# Fitting a nanobody to a Pseudomonas LytTR domain

A lone cysteine sat on a helix of the target, with isoleucines and glutamates for neighbors, in a patch that was part greasy and part acidic. The target was an HTH LytTR-type domain-containing protein from Pseudomonas, possibly just one domain of it, and the binder was a 125-residue nanobody. All structures and outcomes here came from computational prediction and may not reflect real binding.

Target sequence: MKASEELHADYIQSTYRRKVVRVLIEDISHFKAEQKYVVVYHDGGELLLNTPLIEIECIYADRVVRAHRNALVMHERLQSFRHPNEYRGVLAAVHVAGQAEPIDVSRRYTPSVRKAVEQAIAKRAQAGETP

Starting nanobody: QVQLQESGGGLVQAGGSLRLSCAASGGTISSYMMGWFRQAPGKEREFVAASFRNGGRTYYADSVRGRFTISRDNAKNTVYLEMNSLKPEDTAVYYCAAVQESSGGSDDGDYKKFWGQGTQVTVSS

Predicted starting complex, target first:
Amino acid sequence: MKASEELHADYIQSTYRRKVVRVLIEDISHFKAEQKYVVVYHDGGELLLNTPLIEIECIYADRVVRAHRNALVMHERLQSFRHPNEYRGVLAAVHVAGQAEPIDVSRRYTPSVRKAVEQAIAKRAQAGETP
Amino acid sequence: QVQLQESGGGLVQAGGSLRLSCAASGGTISSYMMGWFRQAPGKEREFVAASFRNGGRTYYADSVRGRFTISRDNAKNTVYLEMNSLKPEDTAVYYCAAVQESSGGSDDGDYKKFWGQGTQVTVSS
């Protein structure tokens, strides 16, 4: 499947064993770049994309925040920010709905991720939802 | 930092055509992935089209594929959106965007995405 066919407004799709697999955007937590592919992490598992991470970031510019050189996180999935501990070599991280492990946040992206988490929490409070 | 200015919006009848322009200054568009987004009243801003640096690949939202064409003119430092077969549902403010990829594992801060001020497109039935 061509990269230009993978990203849509409400879903992401890819080919697996000659079948099209589609995942709703609302079911996606984050993206990670690997050697040849981007991995979409979603509530049902993983989906591999041919679309480069930077192109995903561009197309979903209003929906994602970059946490790391190789990672994007959906705004709707941001739960909380974990403070770094430089004495212990612990990076900042973000807790993501639907994922047990937090996503590491590099130092350069920490300000934007903190802002995105604050905005996500505020948006839930306005909608009457609990973080 | 790159600055973007859209133009070419206006009122057009359904089935008509418009060409939007996005003039860039303070940076060269060849260094950016360039895109168009739109926002209709009461809706969130949505992706329309992108022109990526890699071999000139383009991407279109399903709602505009086959009707809209994104292009670049590097000599004029300008990106275009050619809109044909316009529909009332294409009515929106159209925004130009520029995205710069971080180089060499170094990043000088938070300014990776740049937006224009927008140009209104209204399609009457």

Numbering runs straight along each chain, with no antibody scheme applied. That cysteine was the target's Cys58, and the nanobody covered its helix with residues from all three CDRs and the framework. Each step made one mutation in the current lead, the best design up to that point.

## The CDR2 edge and the CDR3 loop

The first step was Y59T in CDR2, where the binder's tyrosine rested against the target's Ser4 and Ile59. The mutation appeared to compromise predicted binding. With threonine there, the nanobody could not be placed on the target with confidence, so no new contacts could be read. A short side chain probably could not span two helices as the ring had.

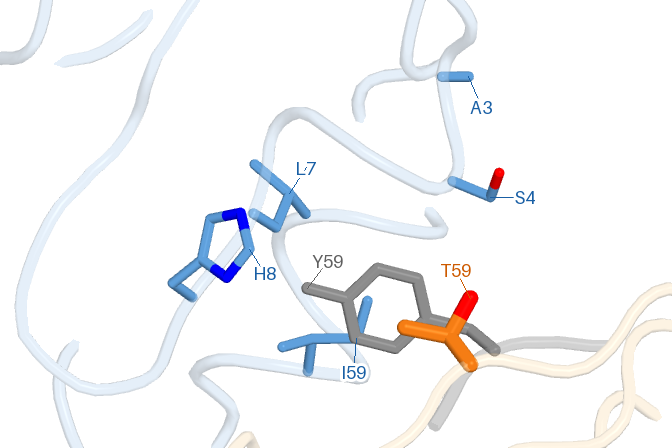
Y59T near the target's Ser4, His8 and Ile59, with the old side chain in gray, the new one in orange and target residues in blue. In every panel, a dashed line is a polar contact in that particular model; the text counts only contacts that most of the models share.

Next, G105W put tryptophan in place of a CDR3 glycine that had no steady hold on the target. The modelled interface became weaker. Again the pose was too uncertain to interpret, though a large ring may have been hard to accommodate in this loop.

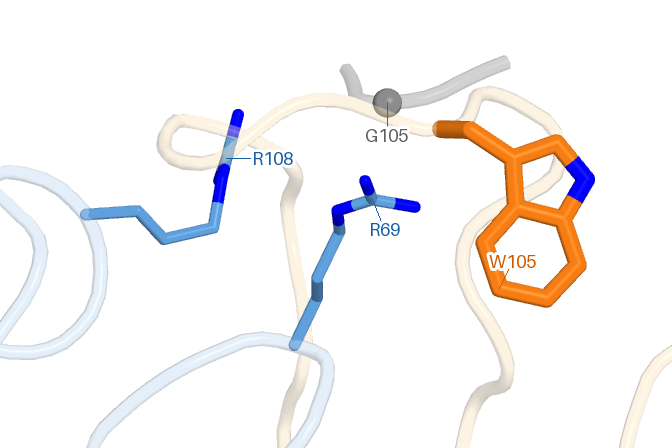
G105W with the target's Arg69 and Arg108.

S106T altered the neighboring serine, which also lacked a lasting contact. Predicted affinity stayed about level. The threonine only grazed the target's Arg108, so its extra methyl likely had little to do. Elsewhere, the binder's Glu44 came near the like-charged Glu76 of the target. The starting design remained the current lead.

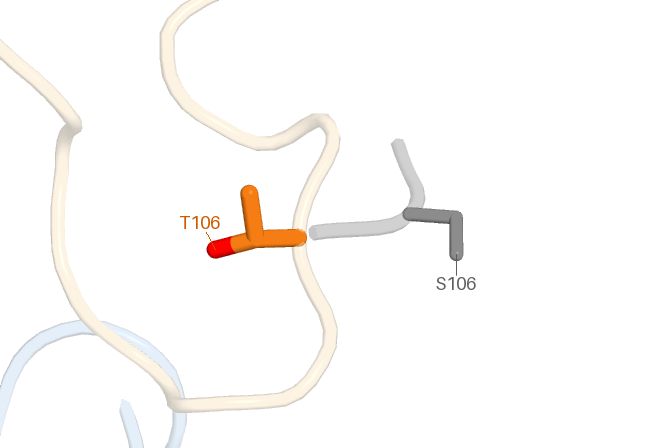
S106T, with the old binder laid onto the new pose and no target residue close enough to draw.

## CDR2 over the cysteine helix

F52G removed a CDR2 phenylalanine that lay across the target's Glu55, Cys58 and Ile59. In the prediction, the change seemed to help a great deal, and it became the current lead.

Glycine made no steady contact itself, but its neighbors rearranged. The binder's Arg57 reached the target's Pro52, its Tyr59 settled against the target's Glu55, and its Met33 traded the target's Ile54 for Cys58. The ring had perhaps been a wedge that kept the rest of the surface from seating. A residue can touch the target in several places and still be in the way.

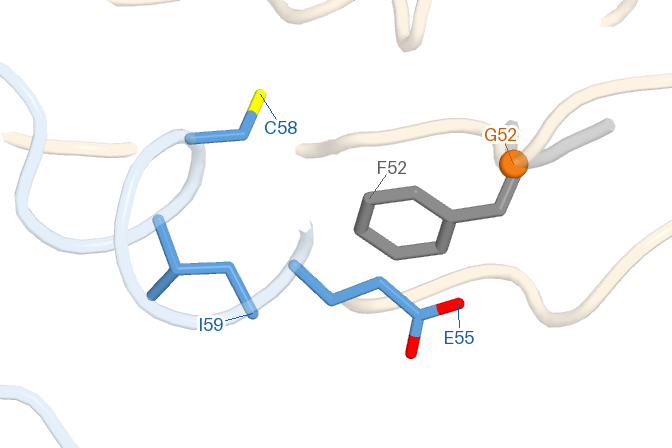
F52G beside the target's Glu55, Cys58 and Ile59.

## The base of CDR3 and the floor of the interface

K112H replaced a lysine late in CDR3 that had no consistent partner on the target. Set against the current lead, the variant had superior predicted binding, and it was carried forward along with Gly52. The histidine lay against the target's Arg108 and Tyr109. A compact, mostly uncharged ring may have suited those flat side chains, and losing a positive charge near the arginine could also have mattered.

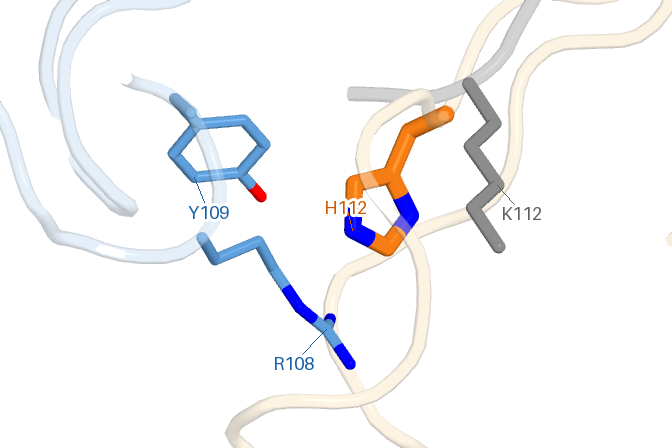
K112H with the target's Arg108 and Tyr109.

V99A trimmed the valine at the start of CDR3, which touched the target's Glu57 and Cys58. The variant's computed grip was looser than before. Alanine kept only Cys58. Some contacts formed elsewhere, but the binder's His112 left the target's Tyr109, and its Lys113 lost a hydrogen bond to the backbone of the target's Val64. Valine's two methyls probably filled space against the helix and helped position the loop.

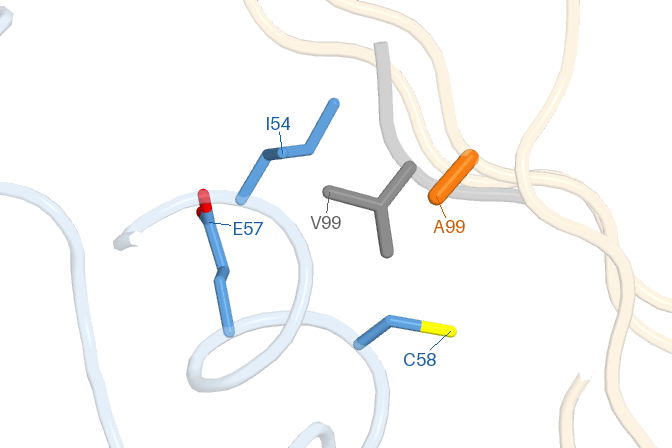
V99A facing the target's Ile54, Glu57 and Cys58.

G35L added a side chain at the end of CDR1, where glycine just brushed the target's Cys58. This appeared to impair modelled binding. Leucine did pack against the cysteine, but the whole pose shifted. Despite fresh contacts elsewhere, the binder's Phe37, Arg45 and Val99 lost their packing on the target's Ala61, Asp62 and Glu57, respectively. The leucine seemed to need more room than the interface offered.

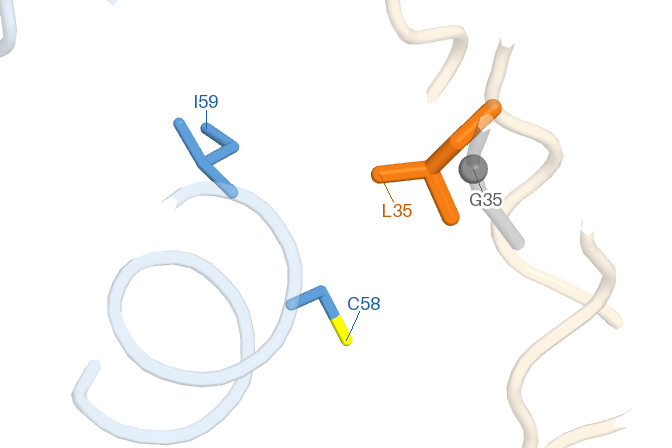
G35L next to the target's Cys58 and Ile59.

## The middle of CDR3

G105K returned to the loop glycine that had no steady target contact. The predicted interface became neither stronger nor weaker, and the current lead stood. Lysine found no partner either. Its tolerance suggested that glycine was not essential here, and that the earlier trouble had more to do with tryptophan's rigid bulk.

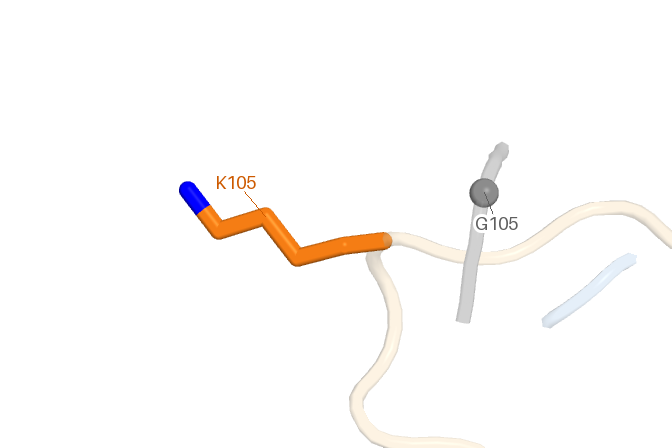
G105K, with the old binder overlaid on the new pose and no target residue near enough to show.

## CDR1 against the helix

M33V shortened the CDR1 methionine, which by then touched the target's Ile54, Glu55 and Cys58. Predicted affinity rose sharply, and Val33 joined Gly52 and His112 in the current lead.

Valine touched the same residues, while the binder's Arg45 and Lys113 gave up packing on the target's Asp62 and Ala61. The contacts alone did not explain the gain. One possibility was that a compact, branched side chain covered the patch with less crowding and less flexibility to surrender.

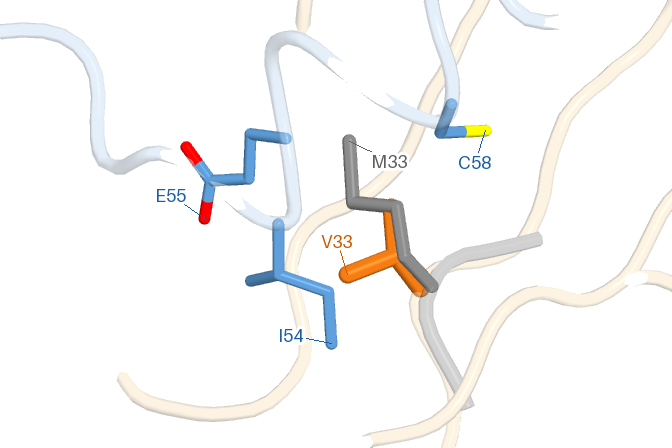
M33V against the target's Ile54, Glu55 and Cys58.

V33F then put an aromatic ring in place of that valine, over the same stretch of helix. The change seemed to hurt predicted binding badly, so valine stayed. Phenylalanine kept the same partners, but the binder's Val99 lost the target's Ile54 and its Lys113 lost the target's Glu57. The ring likely held nearby residues away. Among the hydrophobic side chains tried at this position, smaller fared better.

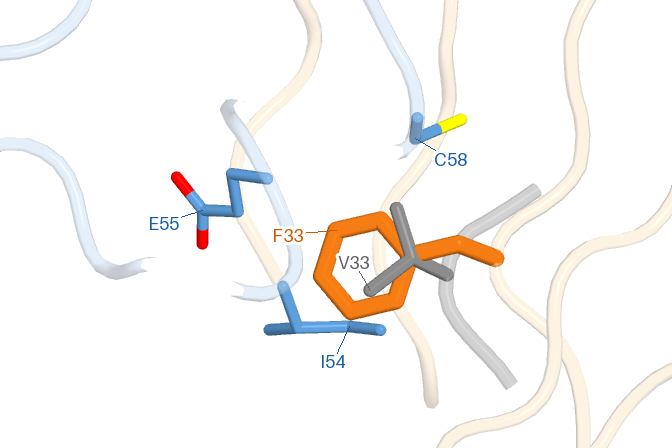
V33F against the target's Ile54, Glu55 and Cys58.

## CDR3 beside the target's Arg108

S102T added a methyl to a CDR3 serine that leaned on the target's Arg108 and hydrogen-bonded to it through the backbone. Compared with the current lead, its computed binding was practically indistinguishable. Threonine only skimmed the target's Arg69, Arg108 and Tyr109, while the binder's Asp110 picked up the target's Ser112. The serine's bond was apparently dispensable or easily offset.

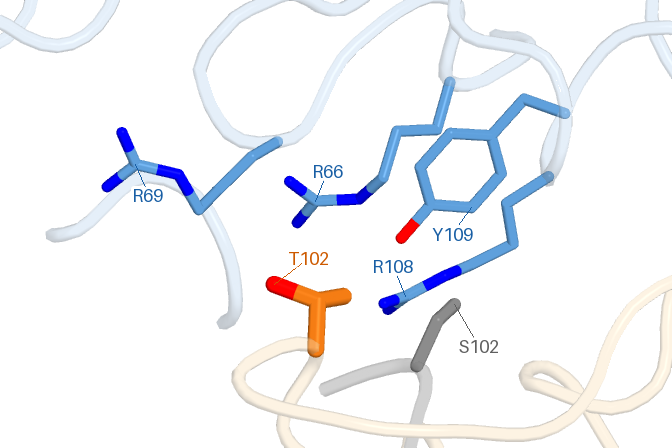
S102T among the target's Arg66, Arg69, Arg108 and Tyr109.

S103G stripped the side chain from the next serine, which had only a glancing contact with the target's Arg108. The modelled grip was no tighter or looser than before. Glycine formed a backbone hydrogen bond with that arginine, and the binder's Tyr111 bonded to the arginine's backbone. Such exposed bonds compete with water, which may be why they brought no clear benefit.

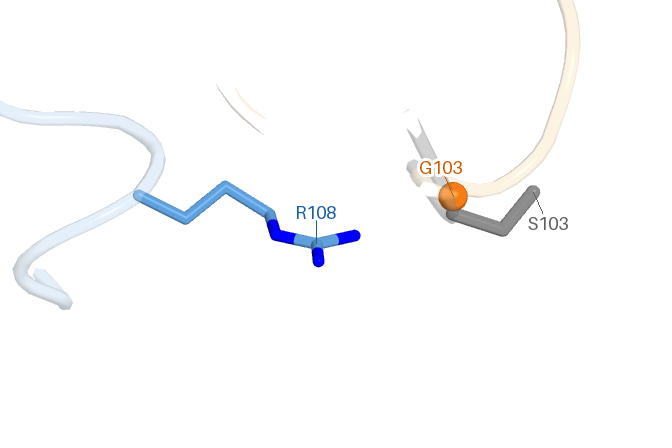
S103G near the target's Arg108.

G104A gave a methyl to a glycine that also just grazed the target's Arg108. The mutation appeared neutral in the prediction. Alanine's contact was equally faint, suggesting that there was no pocket for it to fill.

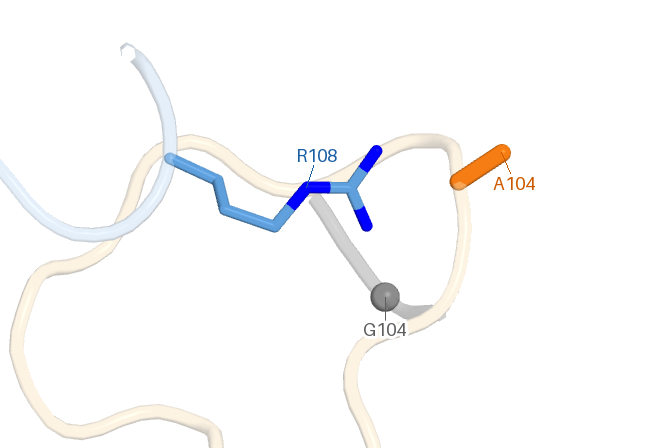
G104A and the target's Arg108, with the old binder laid onto the new pose.

S102V revisited the serine bonded to the target's Arg108, this time with a nonpolar replacement. The interface was expected to be about as strong as before. Valine had no steady contact, and the loop swapped partners. The binder's Asp107, Gly109 and Asp110 engaged the target's Arg69, Tyr109 and Arg108, while its His112 and Lys113 lost contacts. This stretch seemed to have several comparable ways of lying on the target, and none of these loop mutations was kept.

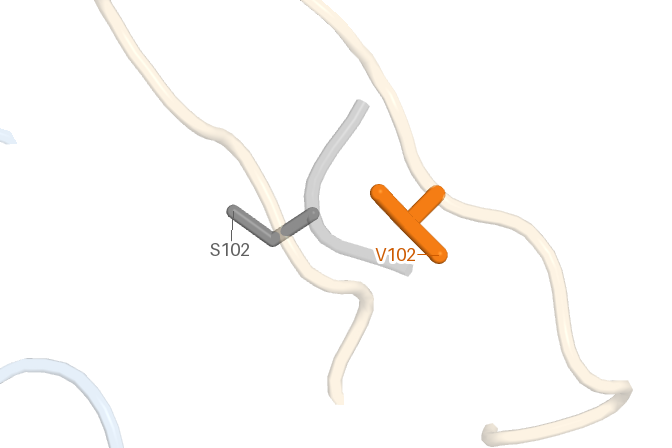
S102V, with the old binder superimposed on the new pose and no target residue within drawing range.

## The floor beneath the target's Cys58

G35S placed a small polar side chain at the binder glycine that lightly touched the target's Cys58. Predicted affinity fell relative to the current lead. Serine hardly touched the cysteine either. CDR3 gained contacts around the target's Arg66, Arg108 and Tyr109, but the binder's Val99 lost the target's Glu57 and its His112 lost Tyr109. Even serine may have been too large, or its hydroxyl poorly suited to a sheltered spot.

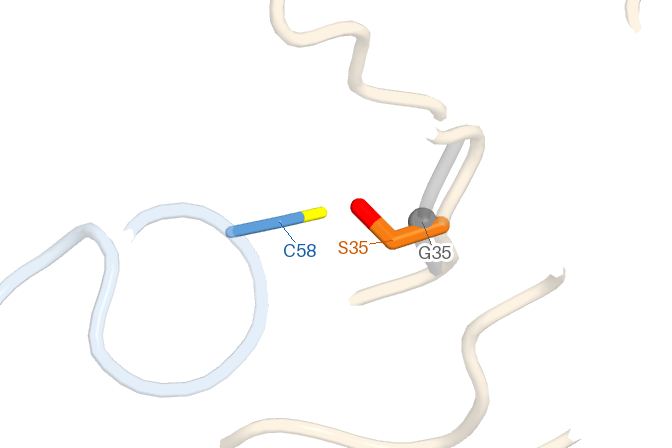
G35S by the target's Cys58.

G35L was then tried on that same glycine, now with Val33 nearby. The change seemed to hurt modelled binding severely, and Gly35 stayed. As before, leucine met the target's Cys58 and the pose moved. The binder's Phe37, Val99 and His112 came away from the target's Ala61, Glu57 and Tyr109. Together with the serine result, this implied that the helix sat best with no side chain here.

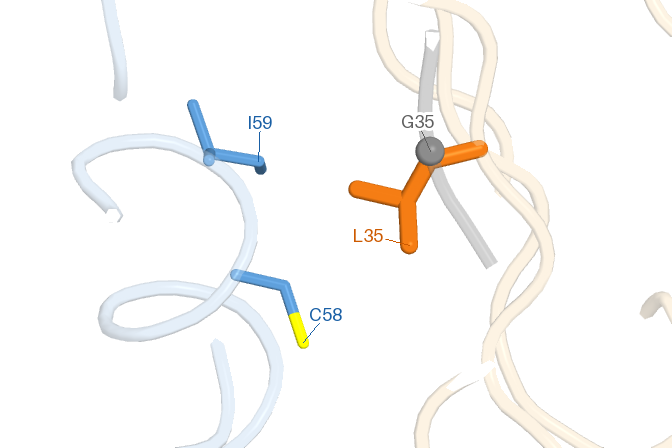
G35L with the target's Cys58 and Ile59.

## Between the target's Glu57 and Tyr109

H112N replaced the binder histidine, which now hydrogen-bonded to the target's Glu57 and rested on its Tyr109. Set against the current lead, the variant's predicted binding was much the same, and histidine was retained. Asparagine kept the bond to Glu57 without the Tyr109 packing. The ring therefore looked optional, and the earlier gain may have come from replacing lysine with a shorter, neutral hydrogen-bond donor.

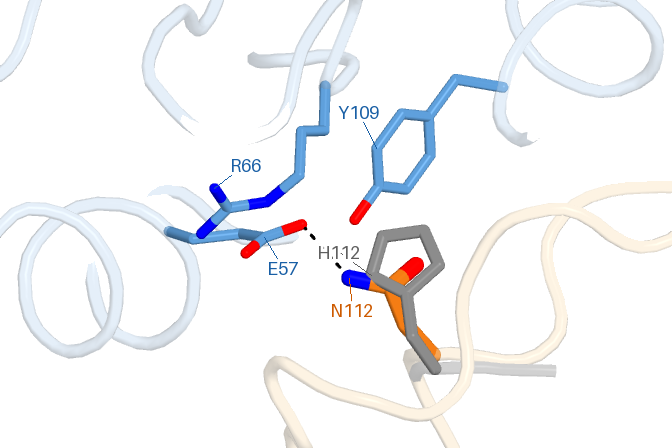
H112N with the target's Glu57, Arg66 and Tyr109.

## What this target wants

The best design overall carried F52G, K112H and M33V. It was predicted to bind far better than the starting nanobody, with a confidently modelled interface.

Final nanobody: QVQLQESGGGLVQAGGSLRLSCAASGGTISSYVMGWFRQAPGKEREFVAASGRNGGRTYYADSVRGRFTISRDNAKNTVYLEMNSLKPEDTAVYYCAAVQESSGGSDDGDYHKFWGQGTQVTVSS

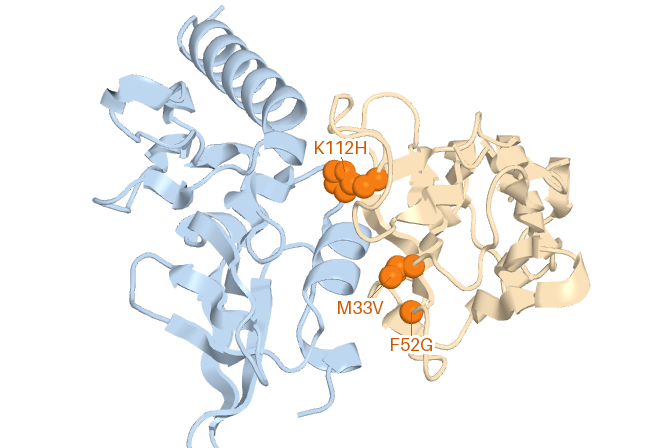
The whole final complex, with the target in pale blue, the binder in pale orange and the side chains that differ from the start as orange spheres.

The predictions favored a low, snug surface against the target helix running from Ile54 to Ile59. On the binder, that meant valines at 33 and 99 to cover the target's Ile54 and Cys58, and glycines at 35 and 52 to leave room. They disfavored phenylalanine at 33 or 52, methionine at 33, and leucine or serine at 35. Trimming had limits, since alanine at 99 also fared worse.

At the edge, the predictions favored a longer reach. The binder's Tyr59 spanned the target's Ser4, Thr51 and Ile59 and hydrogen-bonded to Glu55, and threonine was a poor substitute. At binder position 112, they favored a compact polar residue, histidine or asparagine, able to bond to the target's Glu57.

Other contacts supported the final model without being tested by mutation. The binder's Arg57 and Arg45 formed salt bridges with the target's Glu55 and Asp62, its own Asp62 bonded to the target's His8, and its Lys113 bonded to the target backbone at Ala61 and Val64. Its framework aromatics Phe37, Phe47 and Trp115 covered the target's Ile59 and Ala61.

Binder positions 102 to 106 tolerated modest changes without a predicted gain, though tryptophan at 105 was one to avoid. Above all, the predictions favored giving the cysteine helix room to seat, with small hydrophobic side chains at the center and polar partners around the rim.